Student: The target is an aldehyde dehydrogenase family protein from Acetobacteraceae, possibly just one domain of it.

Target sequence: MTASVTHAGTAPSTHPTAHNQENGMTPRTPLDHLREKLWLKMLPDIIEVPTGPGGSPVITKPVAQATVDDVAFAAEALFRQSVALHRKADALRQIHDLARRAGAVGAVNATAAAARMVDVAE

Starting minibinder: DLEYFKRMREKLRKLREELRKYPDFRADYSFVSSLVRFISDAIRKIEKGRRKGSPRALEDADRELRVLQHFAGFFEDMYLGTREALREYRRRRR

Tutor: Every structure here, and every gain, loss or tie, is a computed estimate rather than a measurement.

Student: What happens when the binder takes L to R at position 35 and K to W at position 45?

Tutor: The pair is predicted to be very harmful, so the starting design remains the incumbent. In binder helix 2, L35 rests against target F79, and K45 lies near the similarly charged target R87. The mutant has no reliable pose. Putting a charge against an aromatic ring may be costly, but either mutation could be responsible.

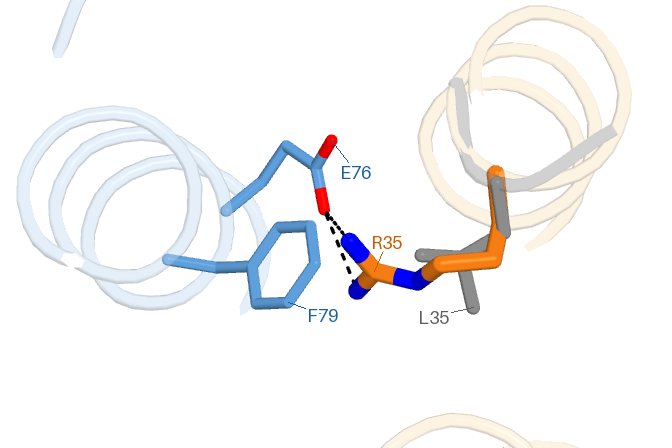
L to R at binder position 35 near target E76 and F79, with the old side chain gray, the new one orange and target residues blue. These views use one predicted model apiece and draw its polar contacts as dashes; the description keeps to bonds found in a majority of the models.

Student: How about F to L at position 31 with R to A at position 37?

Tutor: That is predicted to be harmless, without displacing the incumbent. In helix 2, F31 touches target A75, E76 and F79, while leucine reaches only E76. Alanine removes a positive charge near target R80, which might offset the lost packing.

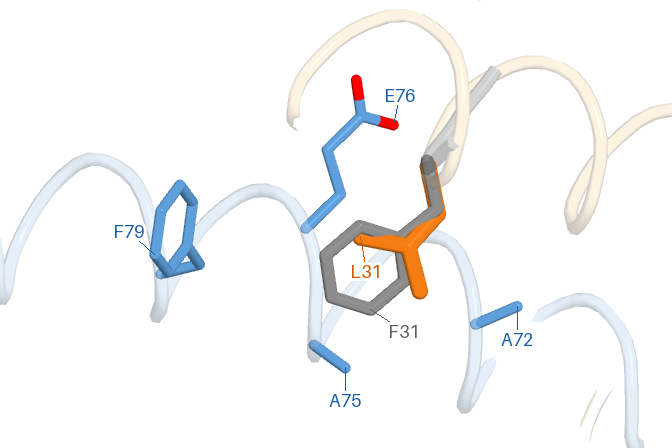
F to L at position 31, with target A75, E76 and F79.

Student: And A to E at position 27 with F to N at position 31?

Tutor: This design is predicted to bind far worse, with no dependable pose. Binder A27, also in helix 2, sits against target D69 and F73. Glutamate could repel D69, and asparagine gives up the hydrophobic ring, so both are suspects.

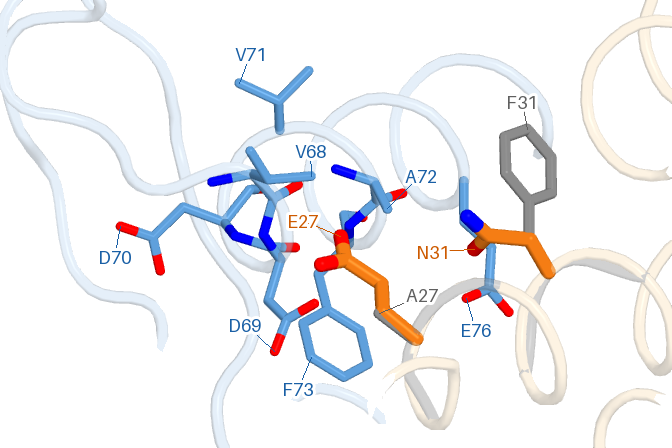
A to E at position 27 and F to N at position 31, overlaid on the earlier pose, with target D69, F73 and E76.

Student: What does E to F at position 64 do?

Tutor: It is computed to be unfavorable. E64, in binder helix 3, forms a salt bridge with target R87, whereas phenylalanine finds no lasting partner. Losing the charge pair probably explains the decline.

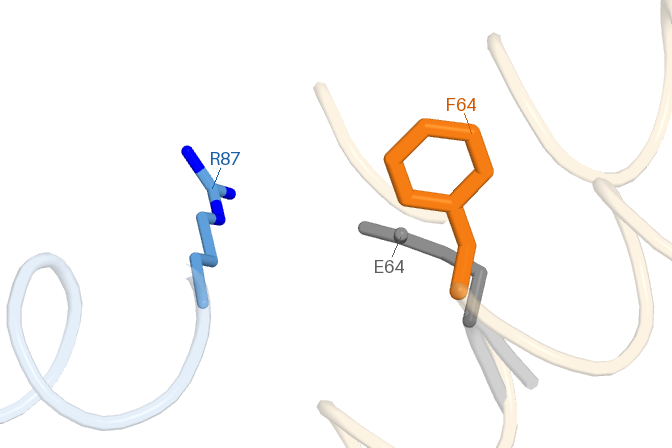
E to F at position 64, with target R87.

Student: What about F to V at position 38?

Tutor: Valine is predicted to be helpful, and this design becomes the incumbent. In helix 2, F38 touches target F79 and V83; V38 keeps only F79, while binder R26 gains contact with target F73. A smaller side chain may let the helix settle more comfortably, though the contacts don't establish that.

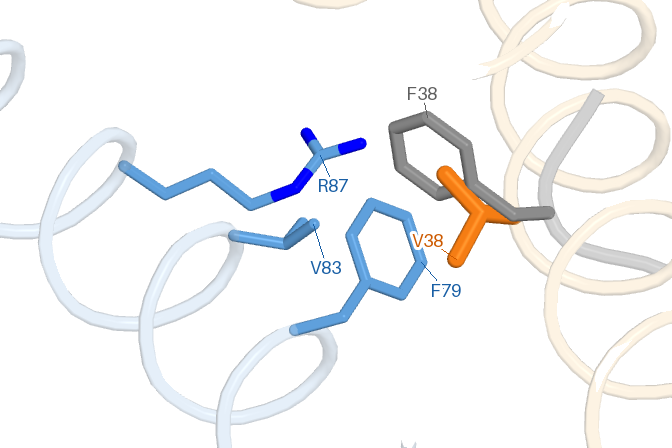
F to V at position 38, with target F79, V83 and R87.

Student: With V38 in place, what comes of R to Y at position 26?

Tutor: The effect is computed to be neutral, so R26 stays. This helix 2 arginine lies against target F73, and tyrosine touches both F73 and D69. The added contact brings no evident benefit.

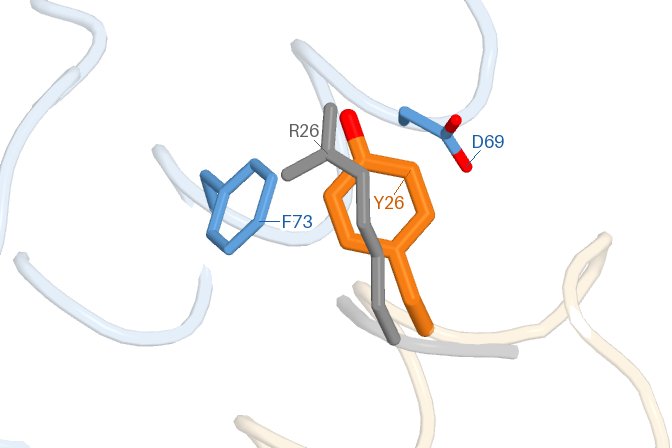
R to Y at position 26, with target D69 and F73.

Student: And F to H at position 74?

Tutor: The prediction is much worse binding. Both side chains reach target F79 from helix 3, but with histidine, binder F75 loses F79 and binder R56 loses target E122. A smaller, more polar ring seems to support this hydrophobic cluster poorly.

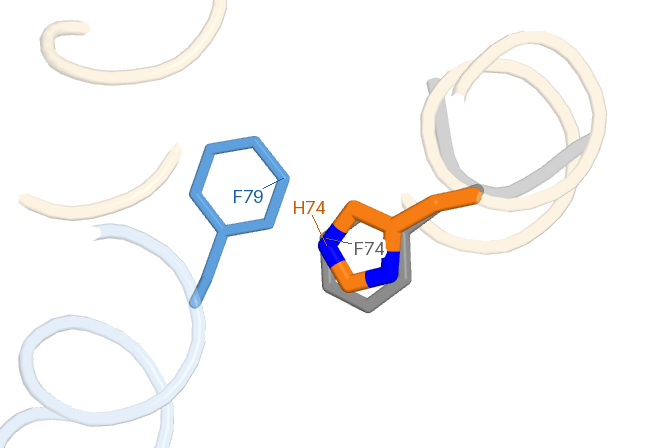
F to H at position 74, with target F79.

Student: Suppose a step combines F to Y at position 31 and R to K at position 56.

Tutor: Together they are computed to be unfavorable. Y31 keeps the phenylalanine's contacts and adds a hydrogen bond to the backbone of target A75. In helix 3, K56 still touches target E122 but lacks the arginine's hydrogen bond to target Q94. This step alone cannot apportion the cost.

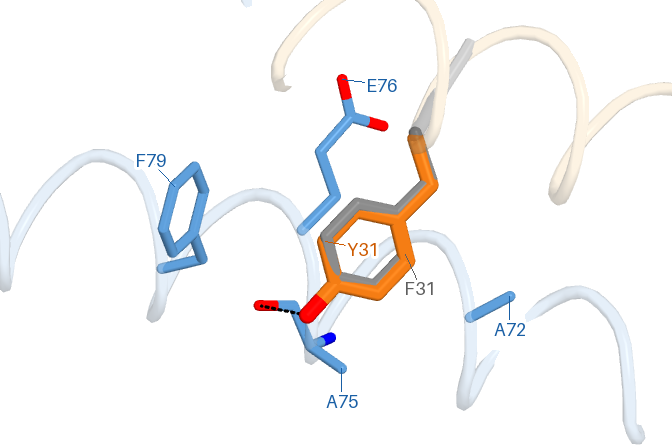
F to Y at position 31, with target A75, E76 and F79.

Student: How does S to R at position 30 fare?

Tutor: It is predicted to bind worse. Binder S30, in helix 2, hydrogen-bonds to target E76. Arginine might seem a natural partner for that glutamate, but it lies against target F73 instead. The short serine appears better placed to make the bond.

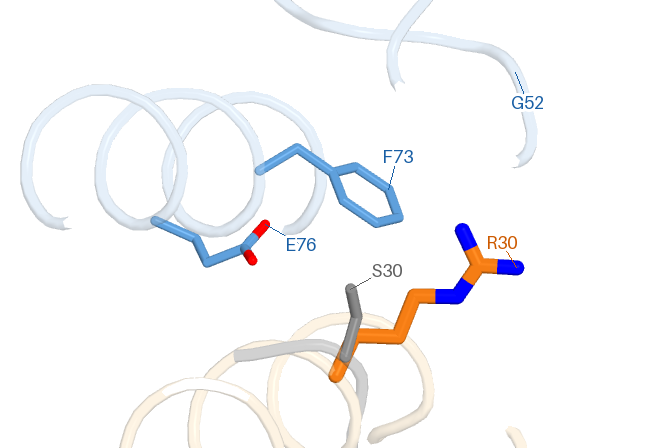
S to R at position 30, with target F73 and E76.

Student: What about R to Q at position 63 plus F to R at position 71?

Tutor: These helix 3 mutations are computed to be strongly unfavorable, leaving no trustworthy pose. Binder R63 hydrogen-bonds to target Q94, and F71 nestles among target F79, S82, V83 and H86. A charge in that largely nonpolar site is a plausible cause, though the glutamine may contribute.

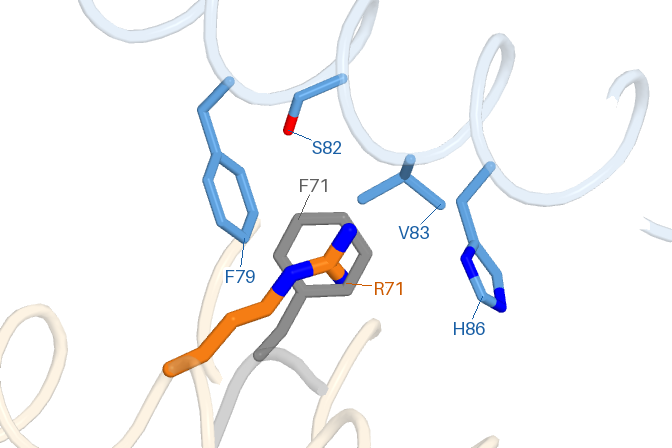
F to R at position 71, with target F79, S82, V83 and H86.

Student: And F to Y at position 31 by itself?

Tutor: Alone, it is predicted to be harmful. The hydrogen bond to the backbone of target A75 appears again and the local packing survives, but binder R56 loses target E122. Perhaps accommodating the hydroxyl nudges the binder. An extra hydrogen bond need not be a net gain.

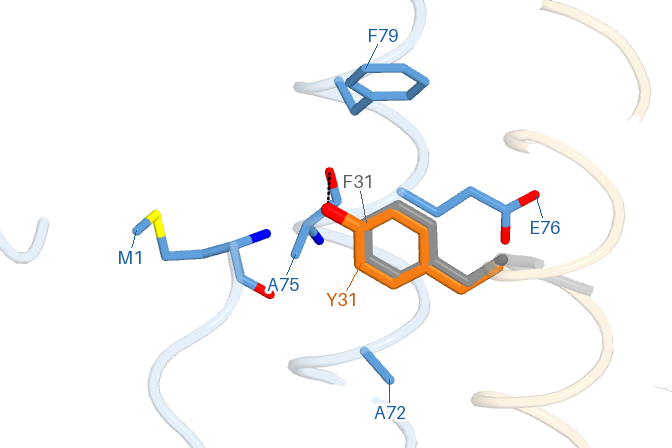
F to Y at position 31, with target A72, A75, E76 and F79.

Student: What follows from A to P at position 27 and R to G at position 56?

Tutor: Binding is predicted to be far worse. P27 still touches target D69 and F73, but G56 gives up target Q94 and E122. The pose shifts, separating binder R26 from target F73 and binder F75 from target F79. Proline and glycine can both destabilize helices, so either might be to blame.

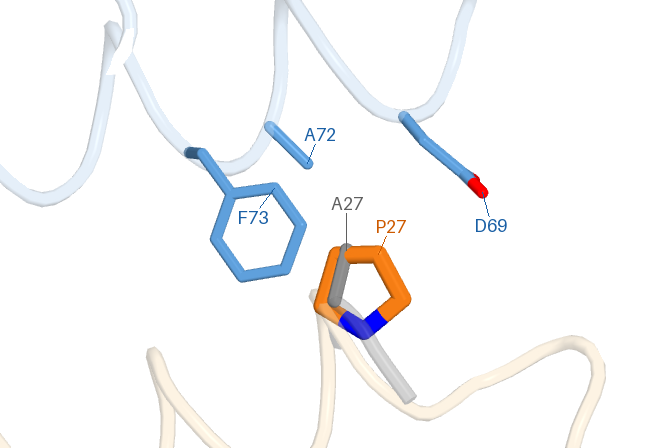
A to P at position 27, with target D69, A72 and F73.

Student: How about R to E at position 37 with F to Y at position 71?

Tutor: The combination is computed to be favorable and becomes the incumbent. R37 has no stable contact in the previous incumbent, whereas E37 forms a salt bridge with target R80. Y71 keeps its packing on target F79, S82 and V83, adding hydrogen bonds to S82 and to the backbone of S82 and V83. Binder S34 also bonds to R80, although binder positions 67 and 71 lose their packing on target H86. Both mutations look complementary, but their contributions can't be separated.

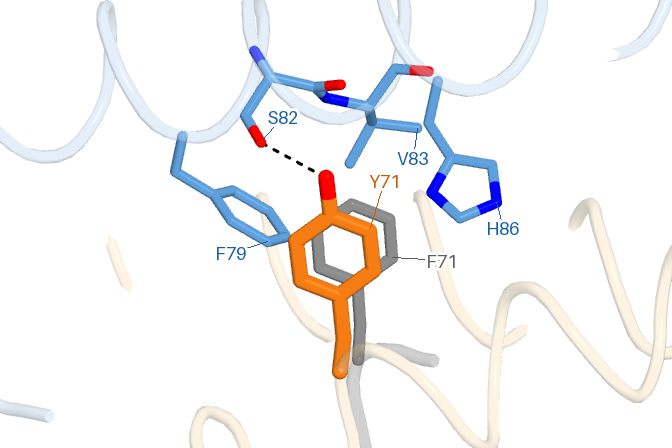
F to Y at position 71, with target F79, S82, V83 and H86.

Student: On that design, what about F to L at position 31 and M to V at position 78?

Tutor: The pair is predicted to bind about equally well, and is not kept. Leucine again retains only target E76, and binder position 78, in helix 3, makes no persistent target contact either way. Position 31 apparently tolerates a smaller hydrophobic side chain.

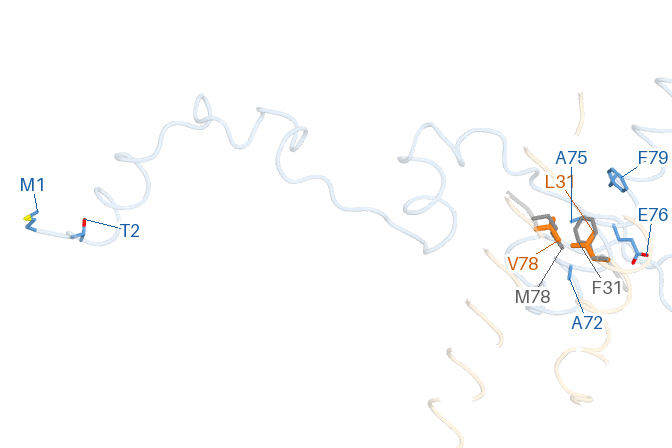
F to L at position 31 and M to V at position 78, with target A75, E76 and F79.

Student: And F to D at position 31 with M to Y at position 78?

Tutor: That is predicted to be very harmful, with no credible pose. Aspartate would replace the ring's packing with a negative charge beside target E76. This seems the likelier cause, since M78 is not a steady contact, but tyrosine's effect is unknown.

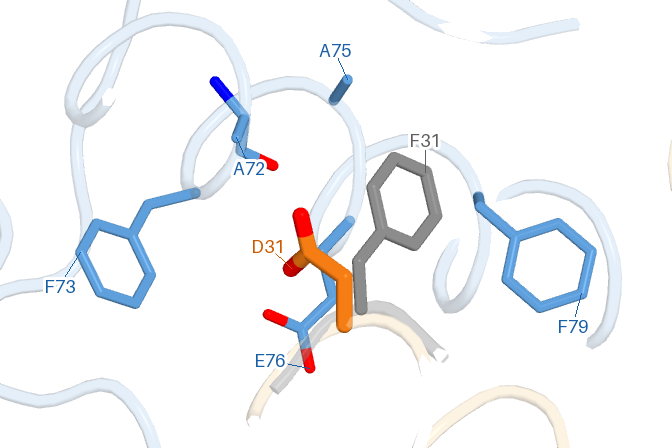
F to D at position 31, overlaid on the earlier pose, with target A75, E76 and F79.

Student: What if a step makes S to E at position 30 and L to K at position 35?

Tutor: The result is computed to be highly unfavorable, and the pose is unresolved. Glutamate replaces a hydrogen-bond partner of target E76 with a like charge, while lysine replaces a hydrophobic partner of target F79. Either could disrupt the interface.

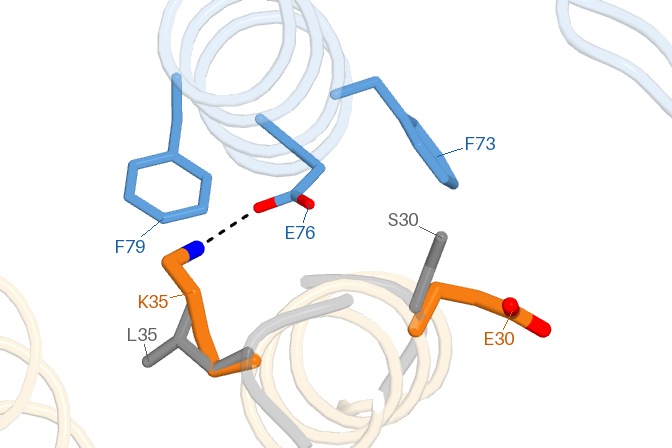
S to E at position 30 and L to K at position 35, with target F73, E76 and F79.

Student: And L to K at position 35 with V to I at position 38?

Tutor: This is also predicted to bind far worse, with no reliable pose. In the incumbent, L35 touches target F79, and V38 touches target F79 and V83. Isoleucine could crowd them, but every design with a positive charge at 35 loses its pose, which points toward lysine without isolating it.

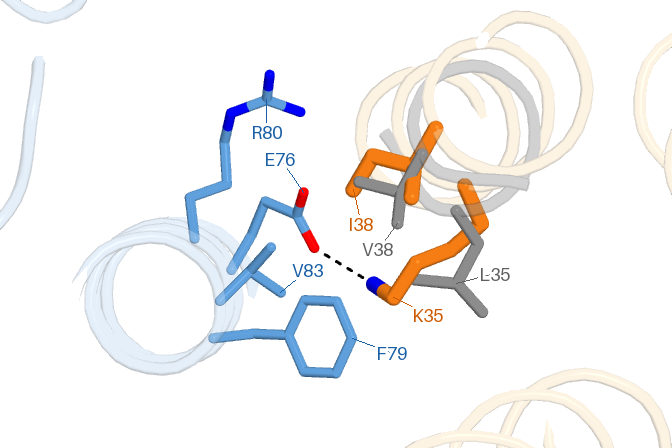
L to K at position 35 and V to I at position 38, with target F79 and V83.

Student: What does S to I at position 34 do?

Tutor: It is predicted to be severely harmful. From helix 2, S34 hydrogen-bonds to target E76 and R80. Isoleucine touches both, and F79 too, but cannot make those bonds, and binder V38 loses target V83. Nonpolar bulk seems a poor fit between two charged residues.

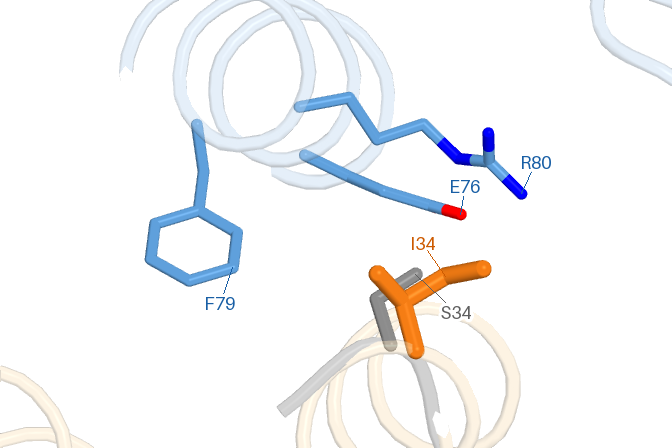
S to I at position 34, with target E76, F79 and R80.

Student: How about L to V at position 35 and V to L at position 67?

Tutor: The pair is predicted to bind better and becomes the incumbent. V35 preserves the hydrophobic contact with target F79. In helix 3, V67 only grazes target H86, R87 and D90, whereas the longer leucine packs against H86. Binder D41 also gains a salt bridge with target R87. The fit may be snugger, but neither mutation can be credited alone.

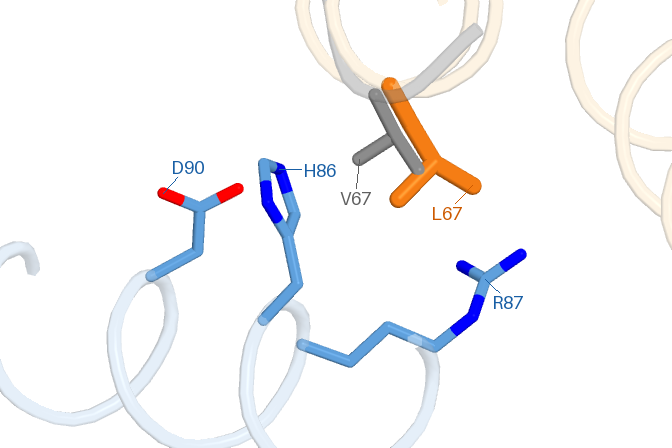
V to L at position 67, with target H86, R87 and D90.

Student: Which design is best overall?

Tutor: This latest incumbent, which is predicted to bind far better than the start and has a confidently modelled interface. It carries V35, E37, V38, L67 and Y71.

Final sequence: DLEYFKRMREKLRKLREELRKYPDFRADYSFVSSVVEVISDAIRKIEKGRRKGSPRALEDADRELRLLQHYAGFFEDMYLGTREALREYRRRRR

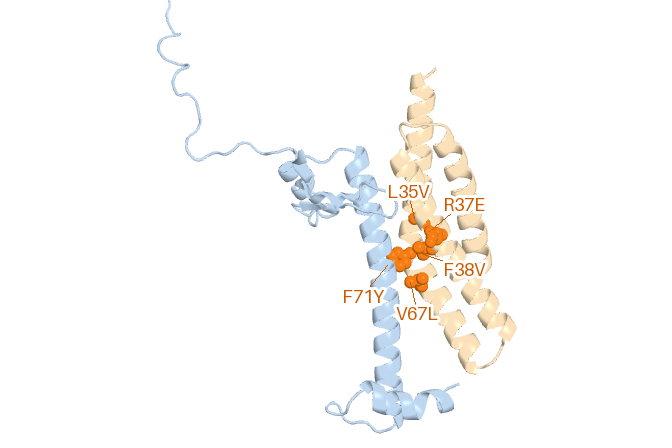
The final complex, with the target pale blue, the binder pale orange and side chains that differ from the start as orange spheres.

Student: So what does this target want from a binder?

Tutor: The predictions favor a hydrophobic cluster around target F79 and V83: F or L at binder position 31, compact side chains such as valine at 35 and 38, and aromatic rings at 71, 74 and 75. In the best design, Y71 also hydrogen-bonds to target S82, and L67 rests on target H86.

Around that cluster, they favor serines at 30 and 34 for target E76 and R80, and acidic side chains at 37, 41 and 64 facing target R80 and R87. Binder A27 against target D69 and F73, and R56 and R63 bonding to target Q94, persist too, though their individual importance is uncertain.

They disfavor replacing those serines with bulky side chains, losing the E64 salt bridge, and placing tyrosine at 31 or histidine at 74. Judging from paired mutations, charges at 31, 35 or 71 and helix-breaking residues at 27 or 56 are also best avoided.